# A nanobody against sarcosine oxidase subunit gamma

The target was sarcosine oxidase subunit gamma from Alphaproteobacteria.

Target sequence: MVERISAILKKNEKILNSKDECGIVFYENKNLILHQVSAWPDSLVSVGEKVSSELNLEMYPQPCKAVQSTDVAMLRIEPLKWWVLGSTINTMPIEKGSTLDISHSRTHIKITGDKTKIFLNRFLPIDFREHSFPVNTVASTTFHHVSVTIWRSKNYYEIFIPRAFASSLWELMLESASQFGYEIK

Starting nanobody, numbered sequentially along the chain: QVQLQESGGGSVQAGGSLRLSCVASGSSISDYRVDWYRQAPGKQRELVAGILTKGGTFYGDFVKGRFTISRDNAKNTVYLQMDSLKPEDTAVYYCAAQRLFSPDIDGLYWGHGTQVTVSS

Predicted starting complex, target first:
Amino acid sequence: MVERISAILKKNEKILNSKDECGIVFYENKNLILHQVSAWPDSLVSVGEKVSSELNLEMYPQPCKAVQSTDVAMLRIEPLKWWVLGSTINTMPIEKGSTLDISHSRTHIKITGDKTKIFLNRFLPIDFREHSFPVNTVASTTFHHVSVTIWRSKNYYEIFIPRAFASSLWELMLESASQFGYEIK
Amino acid sequence: QVQLQESGGGSVQAGGSLRLSCVASGSSISDYRVDWYRQAPGKQRELVAGILTKGGTFYGDFVKGRFTISRDNAKNTVYLQMDSLKPEDTAVYYCAAQRLFSPDIDGLYWGHGTQVTVSS
């Protein structure tokens, strides 16, 4: 089997709450391709345009936003940094910026279900209501003192956890999720 | 659910060429991003190449223009043309199909692999 070793053990399990409901669904992206693009301040526009053009995206994202297509996404995680999800990126000239393959340093979990916002608010100090966190909003925040990135994609809430902390945070997530019922796919 | 089967592996001398095929059944391959990975004994799996649903391609750094990924949706097949092969390219090669942003949660499928051996 050709598969990266996950930092968390995937269990195909389904736990219902006291009303026999399953309010949350988890899915780990075990084939993560994630590259960080950093730009010098005076090269921000040119780097953003080069990368978005390379990915066939209409534009690069503004602060705290993402732009996605069918296969790839470009997330603006910091004022001078993007993450590219789903593709590699060509090497950047050193005078303009840099690229770094961070695929092996993050655990990527997709979360959906009608109880997802309430569940996430138990850990993340973010207002997930539609007016505050619409589709393609990106935030860097803390989950029990660990820096994480969360993105509301078209179909999911997607969280990126540093690999070193993924197992322990996963256990906390499942413990809390049992109150709503959950399934791991 | 898509099922994938690789073929085209074998033994070749350094500098030679091979073309790998990844044939899909059960679903149209046109709906998936398809990647090739390789794994040598005792080493971690590494990305070789990928092709997006709209035809964009990307490659691992070690490829350096030697490999070309392509798709033929009419034959439900993705190819990896490998030229200028080196002994360090010896590995089992796997194709994988994925829908990264689909409403379907479970969208990662693997083939069984094909062995490539490059002798010096």
């Amino acid at each position: 089997m050709v598969e990266r070793i996950s930092a968390i053990l995937k269990k195909n399990e389904k736990i219902l709450n006291s009303k026999d409901e399953c309010g949350i669904v988890f899915y780990e992206n075990k084939n993560l391709i994630l590259h960080q693009v950093s730009a010098w301040p005076d090269s921000l526009v040119s780097v953003g345009e080069k990368v978005s053009s390379e990915l066939n995206l209409e534009m690069y994202p503004q602060p705290c936003k993402a732009v996605q297509s069918t296969d790839v996404a470009m997330l603006r995680i910091e004022p001078l940094k993007w993450w590219v999800l789903g593709s590699t990126i060509n090497t950047m000239p050193i005078e303009k910026g840099s690229t770094l393959d961070i695929s092996h340093s993050r655990t990527h979990i997709k979360i959906t279900g009608d109880k997802t916002k309430i569940f996430l608010n138990r850990f993340l100090p973010i207002d997930f209501r539609e007016h505050s966190f619409p589709v393609n909003t990106v935030a860097s925040t803390t989950f029990h003192h660990v820096s994480v990135t969360i993105w509301r994609s078209k179909n999911y809430y997607e969280i990126f956890i540093p690999r070193a902390f993924a197992s322990s945070l996963w256990e906390l997530m499942l413990e809390s999720a049992s109150q709503f019922g959950y399934e791991i796919k | 659910q898509v099922q994938l089967q690789e073929s085209g592996g074998g033994s070749v001398q350094a500098g030679g060429s091979l073309r790998l095929s990844c044939v899909a059944s059960g679903s149209s391959i046109s709906d998936y991003r398809v990647d090739w990975y390789r794994q040598a004994p005792g080493k971690q799996r590494e990305l070789v190449a990928g092709i997006l649903t709209k035809g964009g391609t990307f490659y691992g750094d070690f490829v350096k223009g030697r490999f070309t990924i392509s798709r033929d949706n009419a034959k439900n097949t993705v190819y990896l043309q490998m030229d200028s092969l080196k002994p360090e390219d010896t590995a089992v090669y796997y194709c994988a199909a994925q829908r990264l942003f689909s409403p379907d949660i479970d969208g990662l499928y693997w083939g069984h692999g094909t062995q490539v051996t490059v002798s010096s």

Every structure and outcome here came from computed predictions, and none was measured.

## Along CDR3

We began with Ser102Pro + Asp104His + Asp106Gln + Leu108Val, all in CDR3, which gave a far poorer predicted binder than its parent, the starting nanobody. Ser102 and Asp104 had made backbone hydrogen bonds to target Tyr156, while Asp106 had grazed target Tyr27 and Leu108 had rested on target Asn31. The candidate could not be placed reliably. Proline lacks a backbone NH and may have disturbed the loop, but no substitution could be singled out.

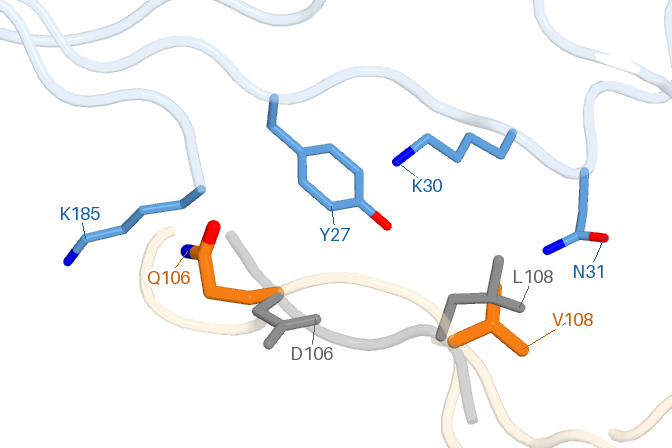
Asp106Gln and Leu108Val near target Tyr27, Lys30, Asn31 and Lys185, with old side chains gray, new ones orange and target residues blue. Only one of the repeated predictions is pictured each time, with dashes for its possible hydrogen bonds; only those that persist from model to model count as bonds in the text.

Next, Arg33Val + Tyr59Asn + Phe101Leu + Pro103Gln was expected to be a much weaker binder, with no dependable structure. In the parent, Arg33 of CDR1 had hydrogen-bonded to the backbone of target Gly86, Tyr59 of CDR2 had brushed target Thr88, and the Pro103 backbone had bonded to target Tyr156. Phe101 had nestled among target Asp71, Val72, Ala73, Leu85 and Trp151, a site leucine might fill less well.

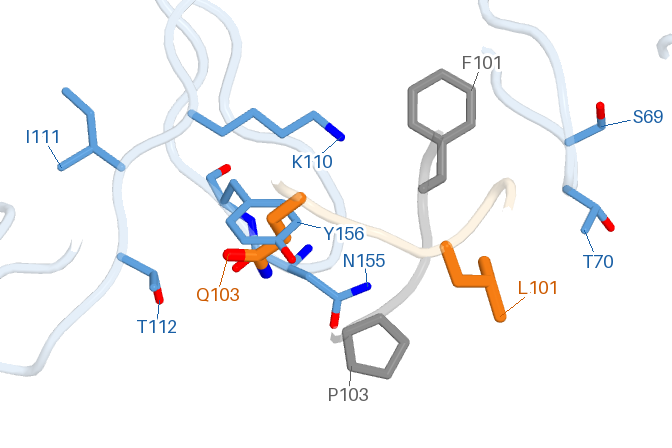
Phe101Leu and Pro103Gln laid onto the parent's pose, near target Ser69, Thr70, Lys110, Asn155 and Tyr156.

Tyr59Val + Pro103His + Ile105Asp + Leu108Asp was also a far poorer predicted binder. Its placement was uncertain, so we could reason only from the parent. Ile105 had lain against target Val25, Tyr27, Tyr156 and Lys185, and an aspartate on that largely nonpolar surface was one plausible cost among several.

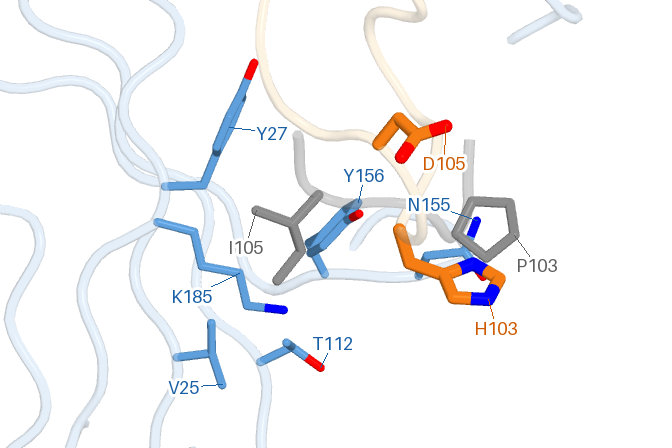
Ile105Asp and Pro103His laid onto the parent's pose, near target Val25, Tyr27, Asn155, Tyr156 and Lys185.

With Ser102Arg alone, we had a poorer predicted binder. Serine's backbone hydrogen bond to target Tyr156 disappeared, and arginine only skimmed that residue and Asn155. Although the binder's Pro103 gained contact with Tyr156, Arg33, Phe101 and Ile105 each lost some packing, suggesting that the long side chain had shifted the loop.

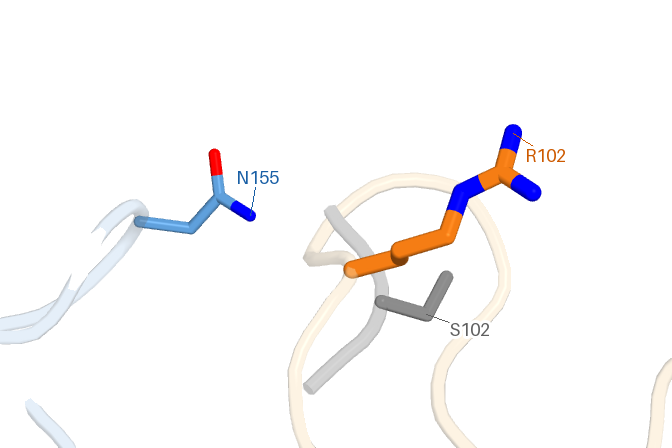
Ser102Arg beside target Asn155.

One position back, Phe101Lys was expected to be a far weaker binder. The ring had occupied the mostly hydrophobic site around target Val72, Leu85 and Trp151, with its backbone bonded to target Asn155. Lysine yielded no trustworthy complex, probably because a flexible, charged chain was a bad substitute for a flat, greasy ring.

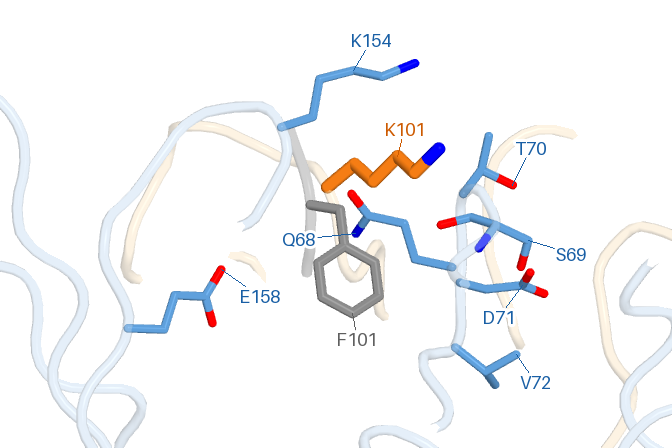
Phe101Lys near target Gln68, Asp71, Val72, Lys154 and Glu158.

Asp106Glu produced a better predicted binder. Where aspartate had hardly reached target Tyr27, the longer glutamate lay against both Tyr27 and Lys185, whose positive charge may have suited it. Binder Ile105 also gained target Lys110, and framework Trp110 met target Asn31, although framework Tyr37 lost its hydrogen bond to that asparagine. This candidate became the parent.

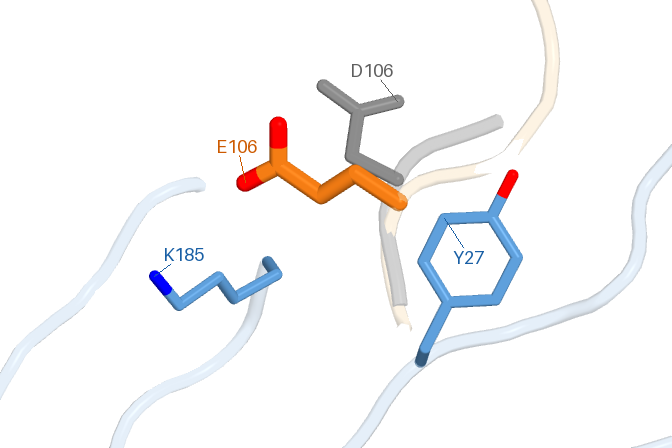
Asp106Glu with target Tyr27 and Lys185.

On that background, Pro103Ser was expected to be a much weaker binder. Proline's backbone had bonded to target Tyr156, whereas serine made only glancing contact there and with Asn155. The recent contacts of Ile105 with target Lys110 and Glu106 with target Tyr27 vanished too. Perhaps a small polar residue left the loop too loose.

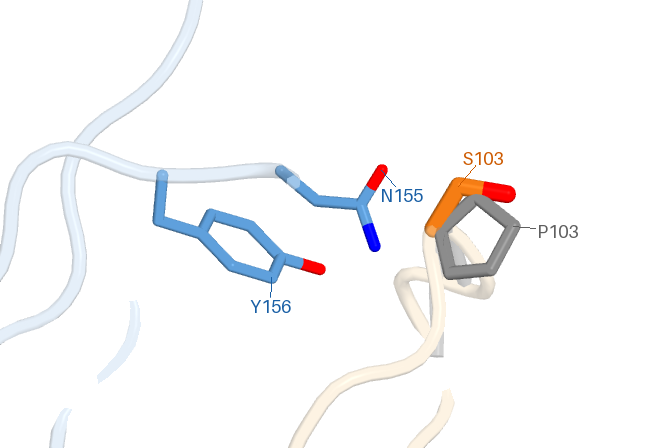
Pro103Ser beside target Asn155 and Tyr156.

## CDR2 and the neighbouring loops

Turning to CDR2, Phe58Tyr gave a far poorer predicted binder. Both rings sat against target Ile33, Ser87 and Thr88, so the local contacts did not explain the drop. Farther away, binder Leu100 lost target Leu85 and Glu106 lost target Tyr27; the added hydroxyl may have nudged the whole nanobody.

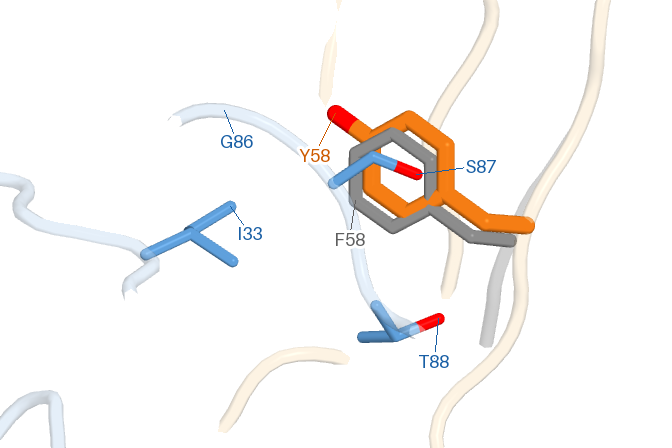
Phe58Tyr among target Ile33, Gly86, Ser87 and Thr88.

The candidate Asp31Thr + Lys54Asp + Glu106Asp + Leu108Val was expected to be a stronger binder. Position 31, in CDR1, had no lasting target contact before or after. In CDR2, Lys54 had only grazed target Asp71, but Asp54 hydrogen-bonded to target Asn56. Binder Arg33 added a bond to the target Asp71 backbone, Tyr59 bonded through its backbone to target Thr88, and framework Gln39 reached target Val2.

Meanwhile, CDR3 gave ground: the restored Asp106 left target Tyr27 and Lys185, Val108 scarcely met target Asn31, and Ile105 loosened from target Lys110 and Tyr156. The new hydrogen bonds may have outweighed those losses, though no single substitution could take credit. All four were carried into the new parent.

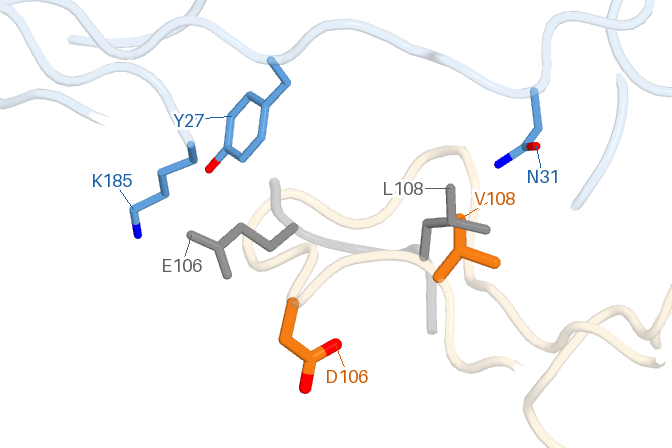
Glu106Asp and Leu108Val near target Tyr27, Asn31 and Lys185.

Back in CDR3, Pro103Val was about as good a predicted binder as the parent, which we kept. Valine preserved proline's contact with target Asn155 and added a backbone bond to target Tyr156, which Ile105 also regained. A compact nonpolar side chain seemed sufficient here, even without proline's ring.

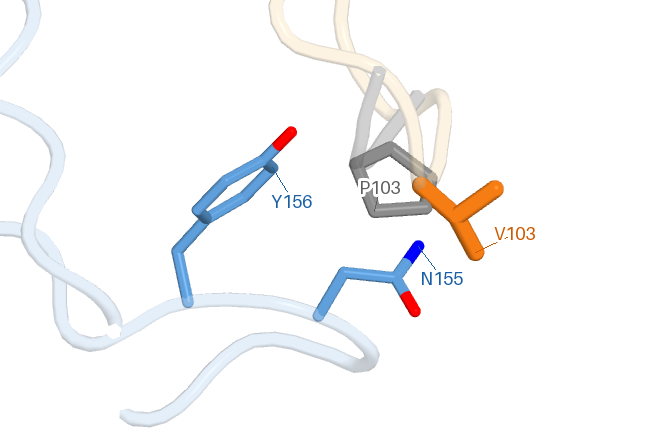
Pro103Val beside target Asn155 and Tyr156.

Asp54Asn made for a far poorer predicted binder. Aspartate had hydrogen-bonded to target Asn56, and with the amide no credible arrangement emerged. The two side chains are nearly the same size, so charge or hydrogen-bond acceptance may have mattered in this parent.

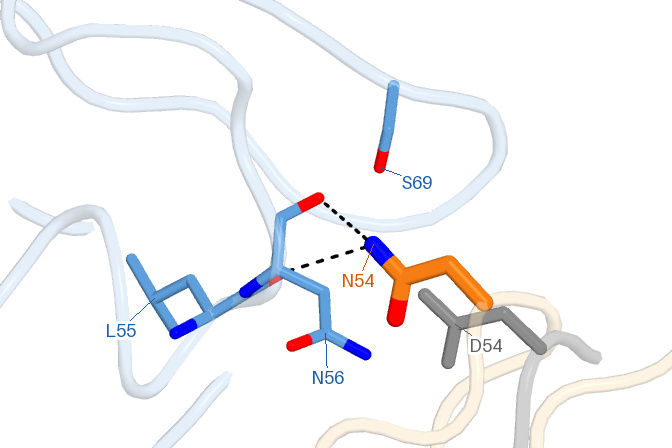
Asp54Asn near target Leu55, Asn56 and Ser69.

In CDR1, Arg33Tyr was expected to be a much weaker binder. Arginine had lain against target Asp71 and Gly86 and bonded to both backbones. The tyrosine candidate had no reliable placement, and a stiff ring probably could not reproduce that bridge.

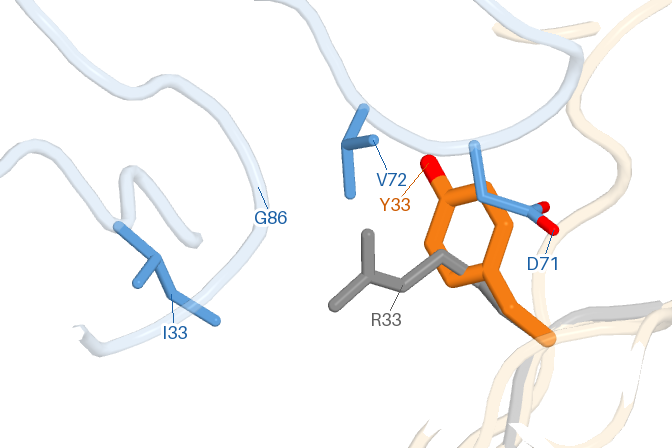
Arg33Tyr laid onto the parent's pose, near target Ile33, Asp71, Val72 and Gly86.

Thr53Asn + Asp54Ile + Pro103Leu + Val108Tyr was a far poorer predicted binder, again without a dependable structure. In CDR2, Thr53 had held target Asp71 through side-chain and backbone hydrogen bonds, and isoleucine could not replace the bond from Asp54 to target Asn56. The CDR3 substitutions also changed residues facing target Asn155 and Asn31, so the cause stayed unresolved.

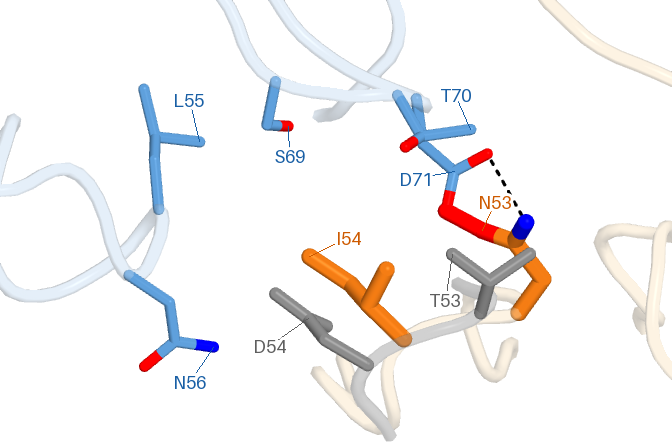
Thr53Asn and Asp54Ile near target Asn56, Ser69, Thr70 and Asp71.

## The CDR3 and CDR1 side chains

With Ile105Phe, the nanobody was expected to be a stronger binder. By now isoleucine was only brushing target Tyr27 and Tyr156. Phenylalanine settled against target Tyr27 and Lys110 and made a backbone bond to Tyr156, while binder Leu100 gained packing with target Asn29 and Lys110. The broader ring apparently filled space that isoleucine had left, and this became the parent.

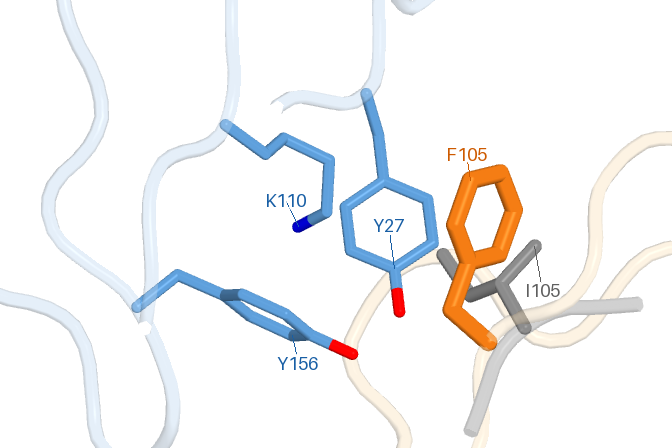
Ile105Phe with target Tyr27, Lys110 and Tyr156.

Arg33Leu then gave a poorer predicted binder. Leucine still touched target Asp71, but lost Gly86 and both of arginine's hydrogen bonds to the target backbone. Binder Val108 moved closer to target Asn31, apparently without making up for them. As with tyrosine, arginine's reach and donor groups seemed to be missed.

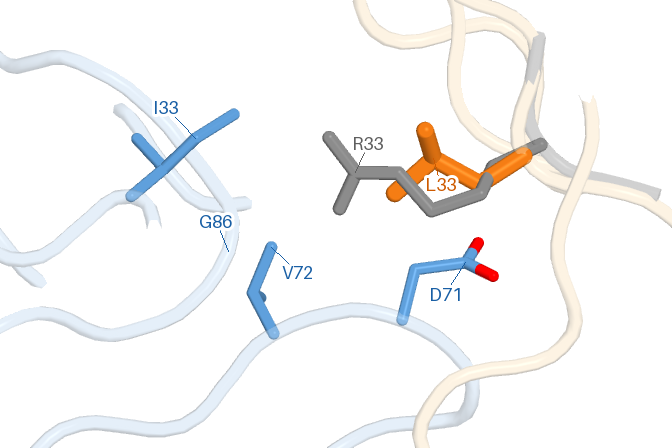
Arg33Leu near target Ile33, Asp71, Val72 and Gly86.

Pro103Tyr was expected to be a weaker binder. Tyrosine kept both the contact with target Asn155 and the backbone bond to target Tyr156, so the contacts offered no explanation. Given the result with valine, bulk or polarity might have been the difficulty.

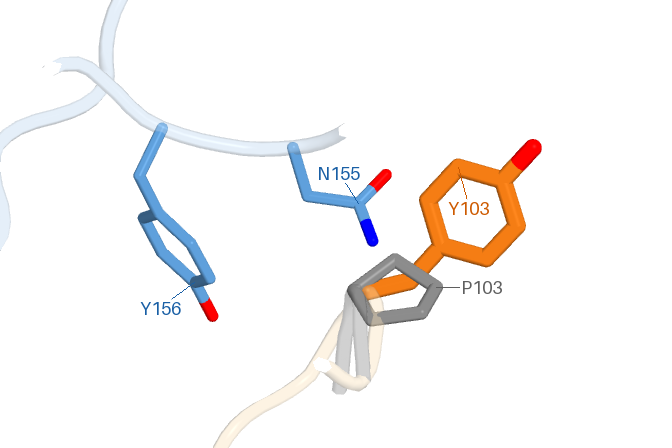
Pro103Tyr beside target Asn155 and Tyr156.

Arg33Ile + Asp54Asn + Pro103Lys + Phe105Leu was a much poorer predicted binder. Ile33 retained only packing with target Asp71. Position 54 was already just grazing target Asn56 and Asp71 and stayed that way, while Lys103 kept proline's contacts. Leu105 met target Tyr27, Tyr156 and Lys185, but lacked phenylalanine's Lys110 contact and backbone bond. Binder Leu100 also lost its recent packing, and framework Arg45 its bond to target Asn31. The losses probably added up, though their shares were unknown.

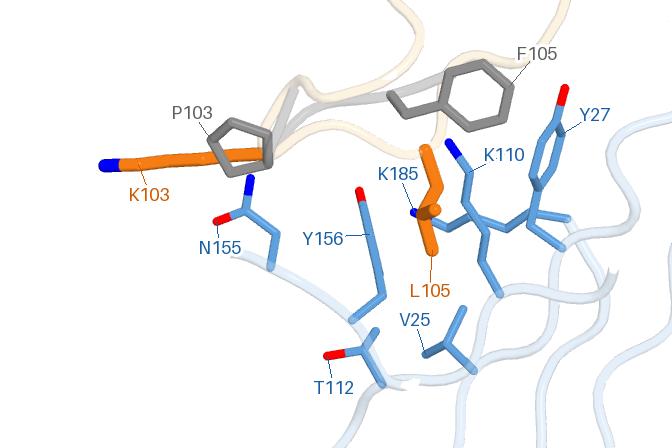
Phe105Leu and Pro103Lys near target Tyr27, Lys110, Asn155, Tyr156 and Lys185.

## The whole interface

The best design carried Asp31Thr + Lys54Asp + Ile105Phe + Leu108Val relative to the start. It was a far better predicted binder, with a confidently modelled interface.

Final sequence: QVQLQESGGGSVQAGGSLRLSCVASGSSISTYRVDWYRQAPGKQRELVAGILTDGGTFYGDFVKGRFTISRDNAKNTVYLQMDSLKPEDTAVYYCAAQRLFSPDFDGVYWGHGTQVTVSS

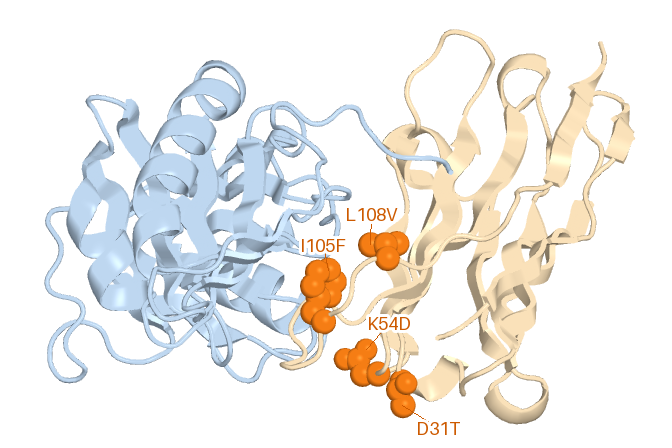
The final complex, with the target pale blue, the binder pale orange and side chains that differ from the start as orange spheres.

So what did this target want? The predictions favored a CDR3 with aromatic rings at 101, against target Val72, Leu85 and Trp151, and at 105, against target Tyr27 and Lys110. Between them, a small serine at 102 and a compact proline or valine at 103 allowed backbone bonds to target Tyr156. They also favored Arg33 bridging the backbones of target Asp71 and Gly86, and Phe58 over target Ile33. Thr53 kept its bonds to target Asp71 but was never varied alone, and aspartate beat asparagine at 54, although its bond to target Asn56 later faded.

The predictions disfavored lysine at 101, arginine at 102, serine or tyrosine at 103, a hydroxyl on the ring at 58, and any tested replacement of Arg33.